Student: The target is methylenetetrahydrofolate reductase from Coriobacteriales.

Target sequence: MDIRDALARKQTLSFEIFPPKGDLSVEQADTIAHALAQSDPDWISVTFSAGGSGNAQSSRAIAALVERECAPTQALAHLTCMGLAAADADASVDALLAEGVHNVLALRGDRVPGCGTRDFPHASDLVAHIKHRTPEVCVGGACYPEGHVECESLDADIEALKRKQDAGVDFLVTQLFFMNEDFYRFRERCVRARIKVPIVCGIMPFTSVRQIQRMAFSCGASIPAKVVKRLVRAGEDPAAQRAAGVEYACEQLCDLAANGVDGLHVYSMNRPEVGSAAHEALLACGYLGA

Starting binder sequence: SKKEKVKEEFKKVAKKAMKVLSEEEFKDIYNKNEEKMFKKIAKSDISDNATNRIKVRRDPENGEVKVFVKFSEELIDEFENLIKSLKKAIKKKQ

Here is the predicted structure of the unmutated complex.
């Protein structure tokens, strides 16, 4: 049973975590994962860090813990192309399989000065390599409802998705978006282009005005006026701003669920209460059983 | 259109600002203007669906400044104000 099988059977719920900083990273992540698992997600995705610069060994250890201790919740491990030689990819996949982790999210990774790709110029090349060598591994890829900021056009983004599908990607997970309409337009483009693999919607509860300000220098997500209005109306109390973010994310999740999306993925930011809020909201709206 | 003219002017000015100002200085000016924009949005009848999307970065391969910008018609004045603030900072630095 893997993520591909879960998506074939039902509308899924999943959460994302990252290794906490410090000496007790794995122990703290273990606690967070167990708390999130109480919301019965189909899987927990484990990244390298909030900024993508974490410790690969810690991330693998946490993914292995999820598989061993949070069953039937599965782990989704991340693997990035930047600087990756084929032998290192093979070793990483073999190590994951040895720990019982059989789902991998294949990502390009962030560019750094003087560091380019190696054996995998694109994420689709890594997908093809994994599926050819170890076809039993379930491989996901990223997609961008608003189009990737580094891509010239939305048509070029769709061509990249076609290459991932042709490479054998089993499912896609979106970058975060604050406007569900951006996803619905993207889904229509995918249908027209005959993208047939499942697409899981990634939703992040906003936390503060400062976080939204930093979007211009990070992921570059569109910021709608309704998000701004919610933040300003919450006032300056950080707890009130975080609560507004959770409420807005739950509204997004229920709307997406009602529109028949393949799966719902919550960027939990290592906060188990985000996971329980999402789970409760979806149950109250009549979803997650479907 | 006016939106397209402001968009192109923003790209030009932001690229120049990134060459003249430090990244920290640029972010500070951007954040101060965005704070003003947020306060205006909250007080107004601007559509809930009005959006802005910006990303400013250096291309890691050639050092070239790359600017992505997209915004709703209702935010033209706010982007004009941001352009003015960036131009003022460039002039002060030079």
């Amino acid at each position: 049973m893997d993520i591909r099988d879960a998506l074939a059977r039902k509308q899924t719920l999943s959460f994302e975590i990252f290794p906490p900083k410090g000496d007790l990273s794995v122990e703290q992540a273990d606690t967070i994962a167990h708390a999130l698992a109480q919301s019965d997600p189909d899987w927990i995705s484990v990244t390298f860090s909030a900024g993508g610069s974490g410790n690969a060994q810690s991330s693998r250890a946490i993914a292995a813990l999820v598989e061993r201790e949070c069953a039937p919740t599965q782990a989704l491990a991340h693997l990035t192309c930047m600087g990756l030689a084929a032998a290192d990819a093979d070793a990483s996949v073999d190590a994951l399989l040895a720990e019982g982790v059989h789902n991998v999210l294949a990502l390009r990774g962030d560019r750094v000065p003087g560091c380019g790709t190696r054996d995998f110029p694109h994420a689709s090349d890594l997908v093809a390599h994994i599926k050819h060598r170890t076809p039993e591994v379930c491989v996901g890829g990223a997609c961008y409802p608003e189009g990737h900021v580094e891509c010239e056009s939305l048509d070029a983004d769709i061509e990249a998705l076609k290459r991932k599908q042709d490479a054998g990607v089993d499912f896609l997970v979106t970058q975060l978006f604050f406007m569900n309409e951006d996803f619905y337009r993207f889904r229509e483009r995918c249908v027209r282009a005959r993208i047939k693999v499942p697409i899981v919607c990634g939703i992040m509860p906003f936390t503060s005005v400062r976080q939204i300000q930093r979007m211009a220098f990070s992921c570059g997500a569109s910021i709608p006026a309704k998000v701004v209005k919610r933040l300003v109306r919450a006032g300056e109390d950080p707890a009130a701003q975080r609560a507004a973010g959770v409420e807005y994310a739950c509204e997004q999740l229920c709307d997406l669920a009602a529109n028949g999306v393949d799966g719902l993925h919550v960027y939990s930011m290592n906060r188990p209460e985000v996971g329980s809020a999402a789970h409760e909201a979806l149950l109250a709206c009549g979803y997650l059983g479907a | 259109s006016k939106k397209e003219k402001v968009k192109e002017e923003f790209k030009k000015v932001a690229k120049k600002a990134m060459k003249v100002l430090s990244e920290e200085e640029f972010k500070d000016i951007y954040n101060k203007n965005e704070e003003k924009m947020f306060k205006k949005i909250a007080k107004s009848d601007i559509s809930d669906n009005a959006t802005n999307r910006i990303k400013v970065r250096r291309d890691p391969e050639n050092g070239e400044v790359k600017v992505f910008v997209k915004f709703s018609e209702e935010l033209i004045d706010e982007f004009e104000n941001l352009i003015k603030s960036l131009k003022k900072a460039i002039k002060k630095k030079q």

All structures and binding effects here are computed predictions rather than measurements.

The first step mutates the binder with K27V/F38Y/K55R. K27 lies against target F217, F38 against target V209, I212 and V228, and K55 touches target V149 and hydrogen-bonds to the S218 backbone. How does it rank against the start, our baseline?

Tutor: Below it in predicted binding. V27 and R55 keep the old contacts, but Y38 loses target I212. Its hydroxyl may suit that greasy patch poorly, though three mutations share the result.

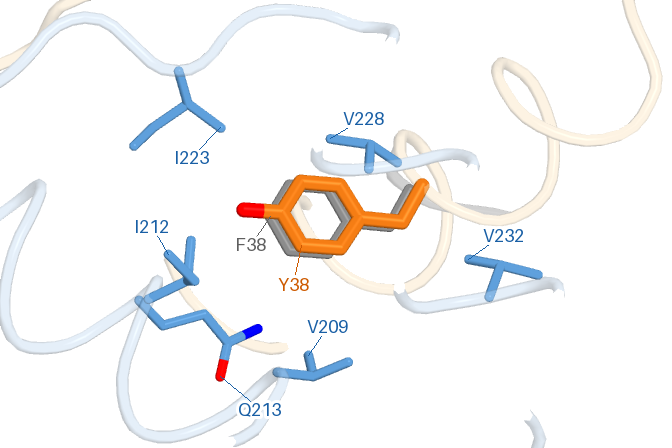
F38Y near target V209, I212 and V228, with the old side chain gray, the new one orange and target residues blue. Throughout, dashed lines are the polar contacts of just the one model drawn; some don't hold up in repeat predictions, and the text doesn't count them.

Student: Next is E34D/I46V/R57E. E34 grazes target Q213, the I46 backbone hydrogen-bonds to target K229, and R57 forms a salt bridge with target E150. Is this beneficial?

Tutor: No, it is predicted to be detrimental. D34 rests on Q213 and V46 keeps the backbone bond, but E57 puts a negative charge beside E150. Turning attraction into repulsion is the likeliest cost.

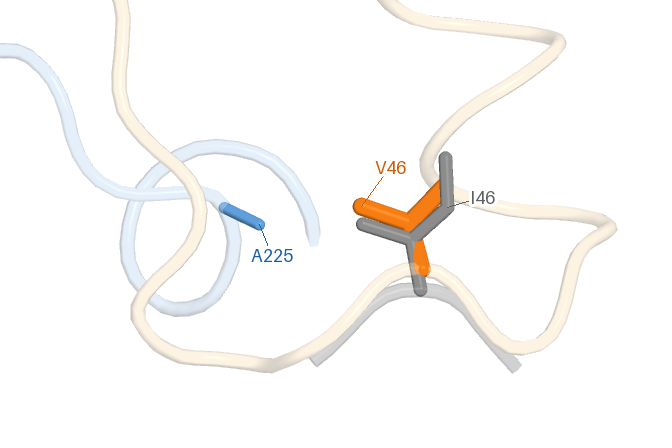
I46V beside target A225.

Student: In E34H/S47W, both old residues make only light contact, E34 with target Q213 and S47 with target A225 and K229. Tighter or looser?

Tutor: Much looser, by prediction. Neither new ring finds a real partner, and elsewhere binder R57 and F68 lose target E150 and V149. The added bulk may shift how the binder sits.

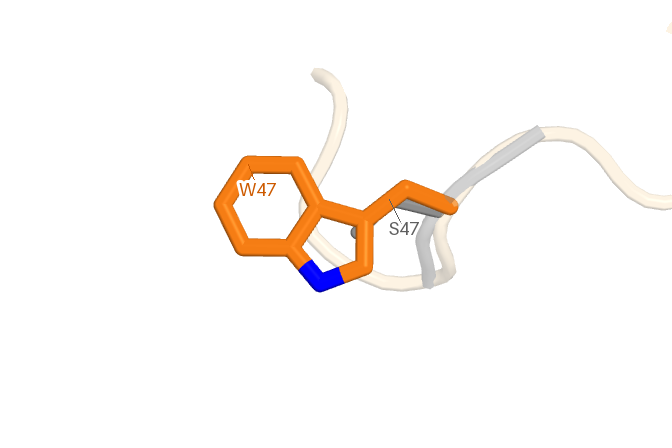
S47W, with no target residue close enough to be drawn.

Student: Where does S44T/F68L rank? S44, in a loop, brushes target K229, and F68, on the second strand, leans on target V149.

Tutor: Its predicted binding is below the baseline. T44 has no lasting contact and L68 scarcely reaches V149, suggesting that leucine is too short to replace the ring.

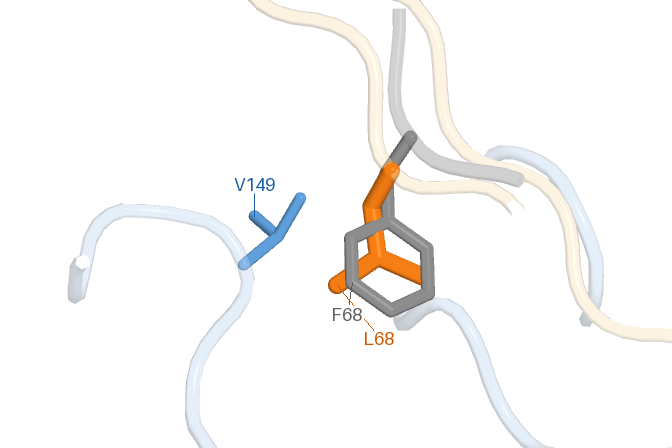
F68L beside target V149.

Student: N52I/V56A changes the first strand. N52 pairs backbone to backbone with target I223, and V56 skims target F217. Does it help?

Tutor: Yes, it is predicted to help, and it becomes the baseline. Both positions keep their contacts, while binder E34 gains a hydrogen bond to target Q213, E35 reaches target V209 and F38 reaches target I223. Isoleucine favors strands and may steady the pairing, but its effect cannot be separated from that of V56A.

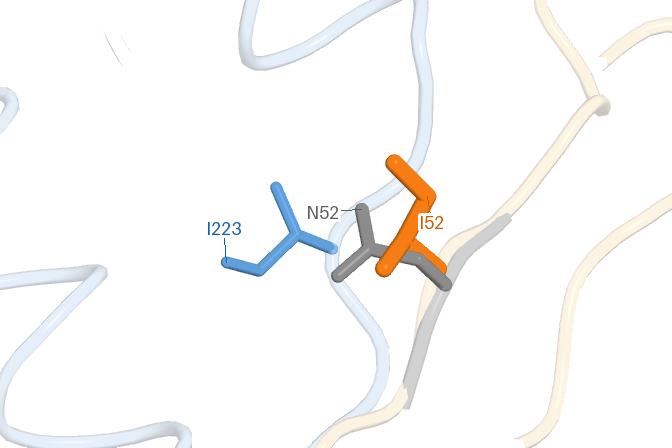
N52I beside target I223.

Student: Then comes N31F/T51A/K87E. N31 touches target Q213 and F217, with a backbone hydrogen bond to Q213. T51 contacts target M179, S222, I223 and P224, and K87 is off the interface. Is binding tighter or looser?

Tutor: Tighter in the model, so these mutations join the baseline. F31 keeps the bond and adds target R214, A51 retains only P224, and E87 stays clear. A broad ring covering Q213, R214 and F217 could explain the gain, though no variant isolates it.

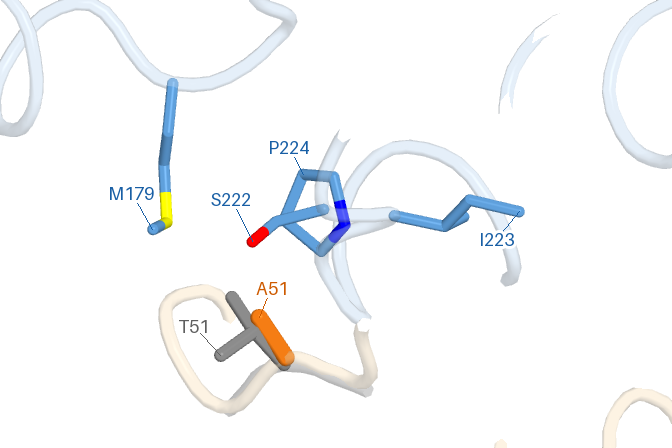
T51A near target M179, S222, I223 and P224.

Student: How does E34T/A42G/E61K rank? E34 hydrogen-bonds to target Q213, A42 sits against target V232 and bonds through its backbone to R233, and E61 grazes the target loop from V112 to C115.

Tutor: Below the baseline in predicted binding. T34 keeps its bond, but G42 loses the R233 bond and most of its hold on V232, and K61 leaves the loop. Glycine removes a methyl group and tends to loosen helices, so it is a plausible cause.

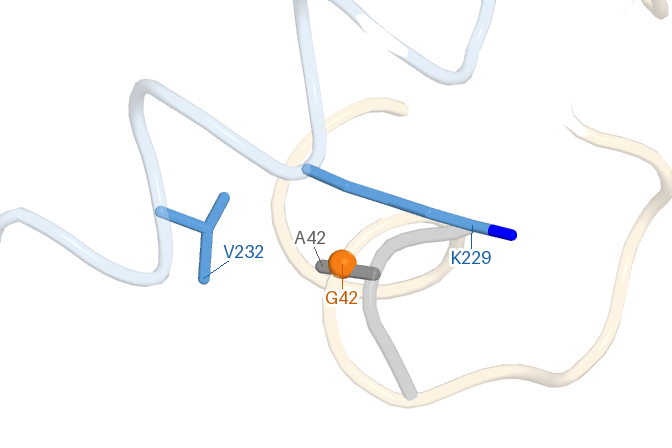
A42G near target K229 and V232.

Student: With E35R/I54S, E35 starts against target V209 and I54 against target F217. Is there a benefit?

Tutor: No, the predicted effect is negligible. R35 keeps V209 and hydrogen-bonds to target Q213, but brings its charge near target R210, so gain and cost may cancel. S54 still touches F217.

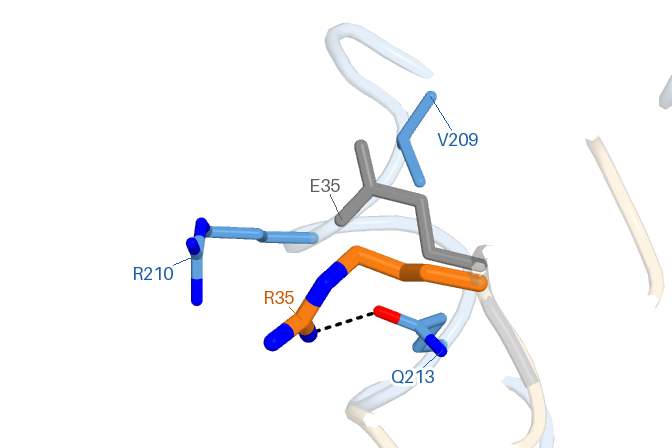
E35R near target V209, R210 and Q213.

Student: I54L/E61D alters the same F217 contact and the glutamate that skims the target's V112 to C115 loop. Tighter or looser?

Tutor: Neither, as predicted affinity about matches the baseline. L54 stays on F217 and D61 forms a salt bridge with target R111, while contacts with target M179, P224 and R233 disappear. An exposed salt bridge may be worth little, or those losses may offset it.

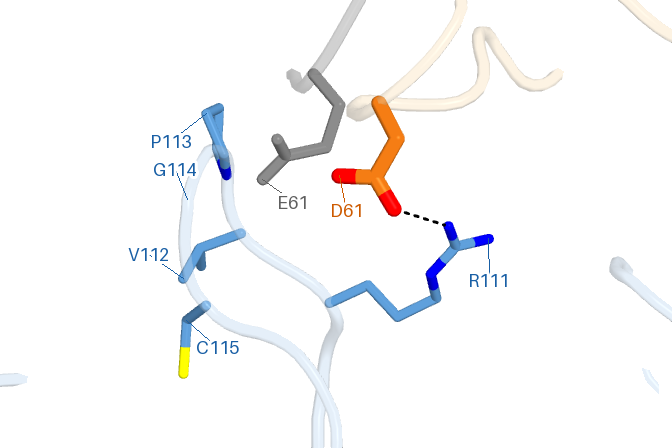
E61D near target R111 and the V112 to C115 loop.

Student: Where does K27Q/K39W/A50W fall? K27 touches target F217 near the like charge of R214, K39 brushes target V232, and A50 pairs its backbone with target A225.

Tutor: Far below the baseline in predicted binding. Q27 keeps F217, but neither tryptophan holds on to the target, and position 50 loses its backbone pairing. That loop probably cannot fit a large ring in its bound shape.

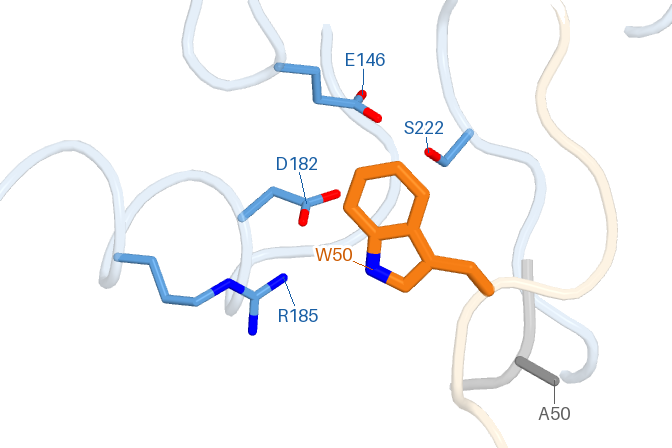
A50W with target E146, D182, R185 and S222.

Student: Is F26L/E34F beneficial? F26 only grazes target F217, and E34 has its hydrogen bond to target Q213.

Tutor: No, it is predicted to be strongly detrimental. L26 settles on F217 and F34 on Q213 and target A216, but the hydrogen bond is gone, as are contacts with target V209, P224 and R233. The ring may displace its neighbors, so new nonpolar contact need not pay.

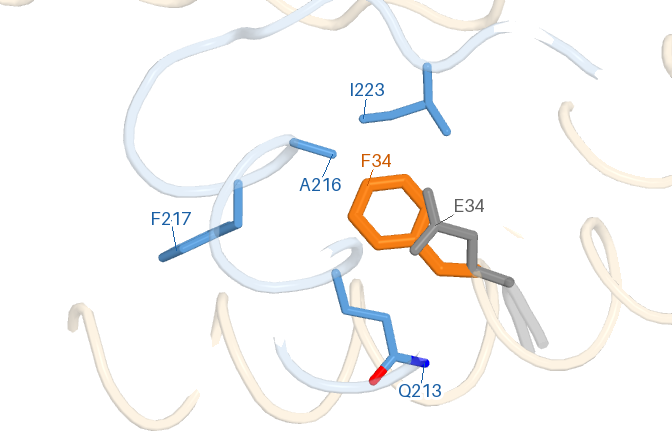
F34 replacing E34 near target Q213, A216, F217 and I223.

Student: E34R/E35H/S47D replaces the Q213 bond at 34, the V209 contact at 35 and a serine lightly touching target A225 and K229. Does it bind more tightly or loosely?

Tutor: Far more loosely, the model predicts. All three new residues make only glancing contact, and binder F31 also loses its backbone bond to Q213. Position 34 may dislike large replacements, which would fit histidine and phenylalanine too, though none comes alone.

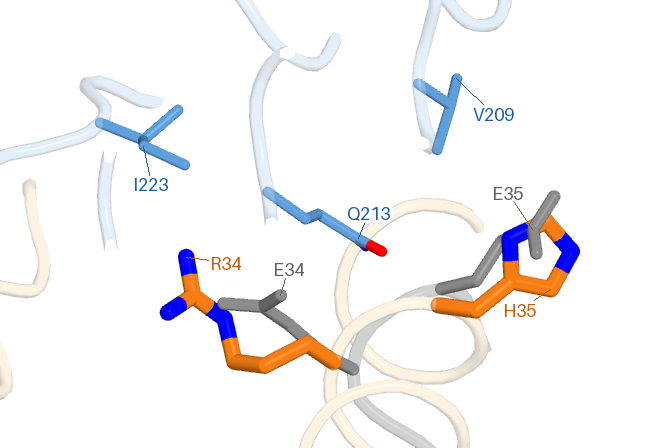
E34R and E35H near target V209, Q213 and I223.

Student: How should F26N/E35R/E61Q be ranked? F26 skims target F217, E35 rests on target V209, and E61 brushes the target loop around P113.

Tutor: Below the baseline, by prediction. N26 leaves the target, Q61 stays marginal, and R35 again bonds to Q213 near R210. Since E35R is tolerated alongside I54S, suspicion falls more on the others, perhaps the lost hydrophobic side chain at 26.

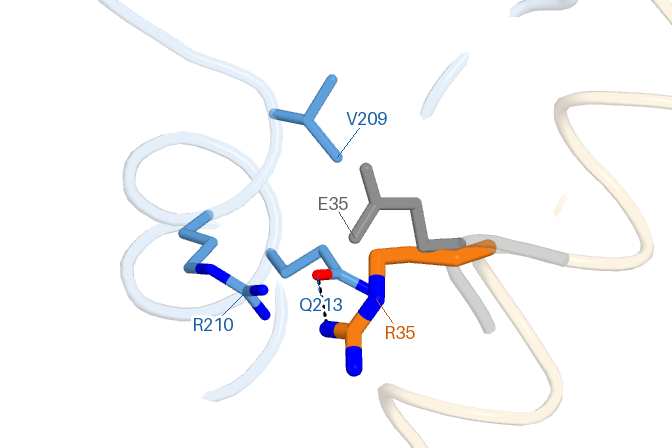
E35R beside target V209, R210 and Q213.

Student: Next is F38T/E61R. F38 nestles among target V209, Q213, I223 and V228, and E61 has its light loop contact. Does this favor binding?

Tutor: No, the predicted harm is large. T38 hydrogen-bonds to Q213 and keeps V228, but loses V209 and I223, probably leaving the hydrophobic patch underfilled. R61 meets target R111, a like charge that may add to the cost.

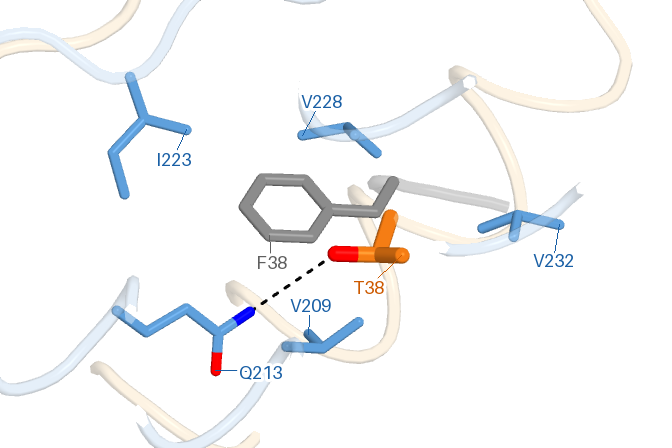
F38T among target V209, Q213, I223, V228 and V232.

Student: In E24K/D48E, E24 has a salt bridge to target R214. D48 has one to target K229 and pairs its backbone with target A225 and K226. Tighter or looser?

Tutor: Neither, with predicted affinity about unchanged. Both salt bridges vanish, yet E48 keeps the backbone pairing. Those charge pairs therefore seem dispensable.

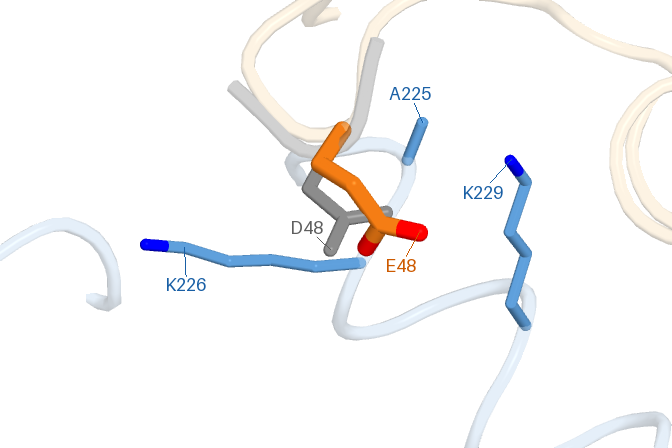
D48E near target A225, K226 and K229.

Student: And the rank of I52L/P60A? I52 pairs with the backbone of target I223, and P60 lies against target R111 and P113.

Tutor: Level with the baseline in predicted binding. L52 preserves the pairing, while A60 only brushes R111. Either hydrophobic side chain appears to serve at 52, and the proline contact seems to add little.

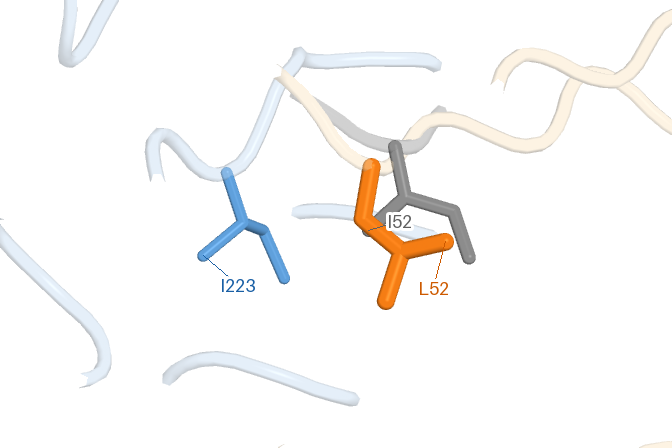
I52L beside target I223.

Student: Is Y30K/D48L beneficial? Y30 lies on target F217, and D48 has its backbone bonds to target A225 and K226 and its salt bridge to K229.

Tutor: No, it is predicted to be very detrimental. K30 still touches F217, but L48 moves over to target I223, and binder I46 loses its backbone bond to K229. Since glutamate is tolerated without the salt bridge, a rearranged loop is the likelier cause, although losing the ring at 30 may contribute.

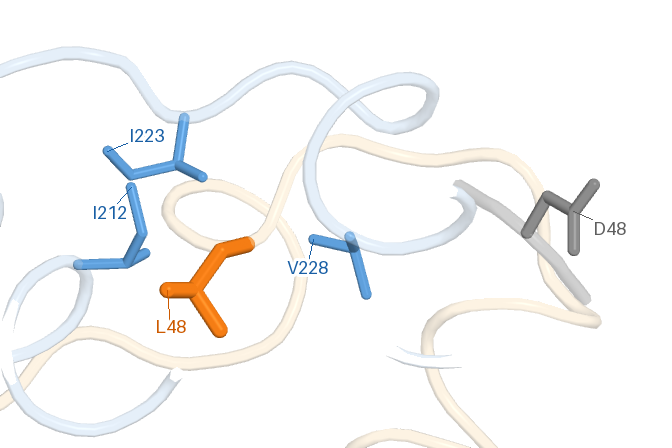
D48L with target I212, I223 and V228, the old binder laid onto the new pose.

Student: Which design is best overall?

Tutor: The baseline from step six, carrying N31F/T51A/N52I/V56A/K87E. Its predicted binding is far better than the start's, and its interface is modelled with confidence.

Final sequence: SKKEKVKEEFKKVAKKAMKVLSEEEFKDIYFKNEEKMFKKIAKSDISDNAAIRIKARRDPENGEVKVFVKFSEELIDEFENLIKSLEKAIKKKQ

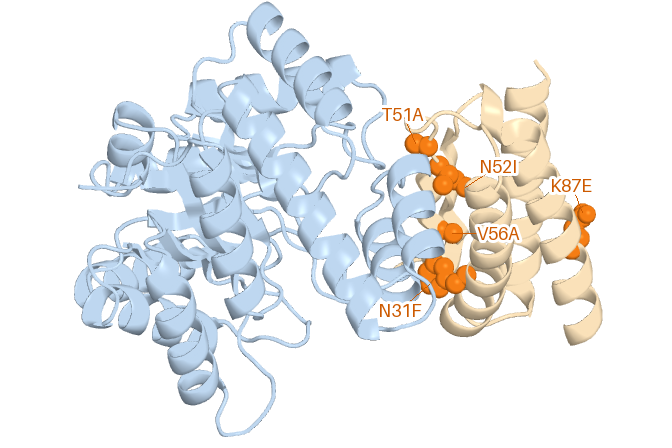
The whole final complex, with the target pale blue, the binder pale orange and the side chains that differ from the start as orange spheres.

Student: What does this target want from a binder?

Tutor: The predictions favor a helix presenting hydrophobic side chains to the target, bearing in mind that every step combines mutations. Binder F38 fills the patch of target V209, I223 and V228, Y30 and F31 cover target F217, and A42 meets target V232. Glutamate is preferred at 34, facing target Q213.

They also favor a loop and strand that bond to the target's backbone from I223 to K226, with an acidic residue at 48, alanine at 50 and 51, and isoleucine or leucine at 52. Binder R53 bonds to the backbones of target E146, G147 and G220, though it is never varied. Farther along, arginine at 57 suits target E150 and phenylalanine at 68 suits target V149.

The predictions disfavor designs with tryptophan at 47 or 50, leucine at 48, glycine at 42, tyrosine or threonine at 38, large replacements at 34, or a like charge facing target E150 or R111. Outlying salt bridges appear to matter less than the hydrophobic fit and the backbone pairing.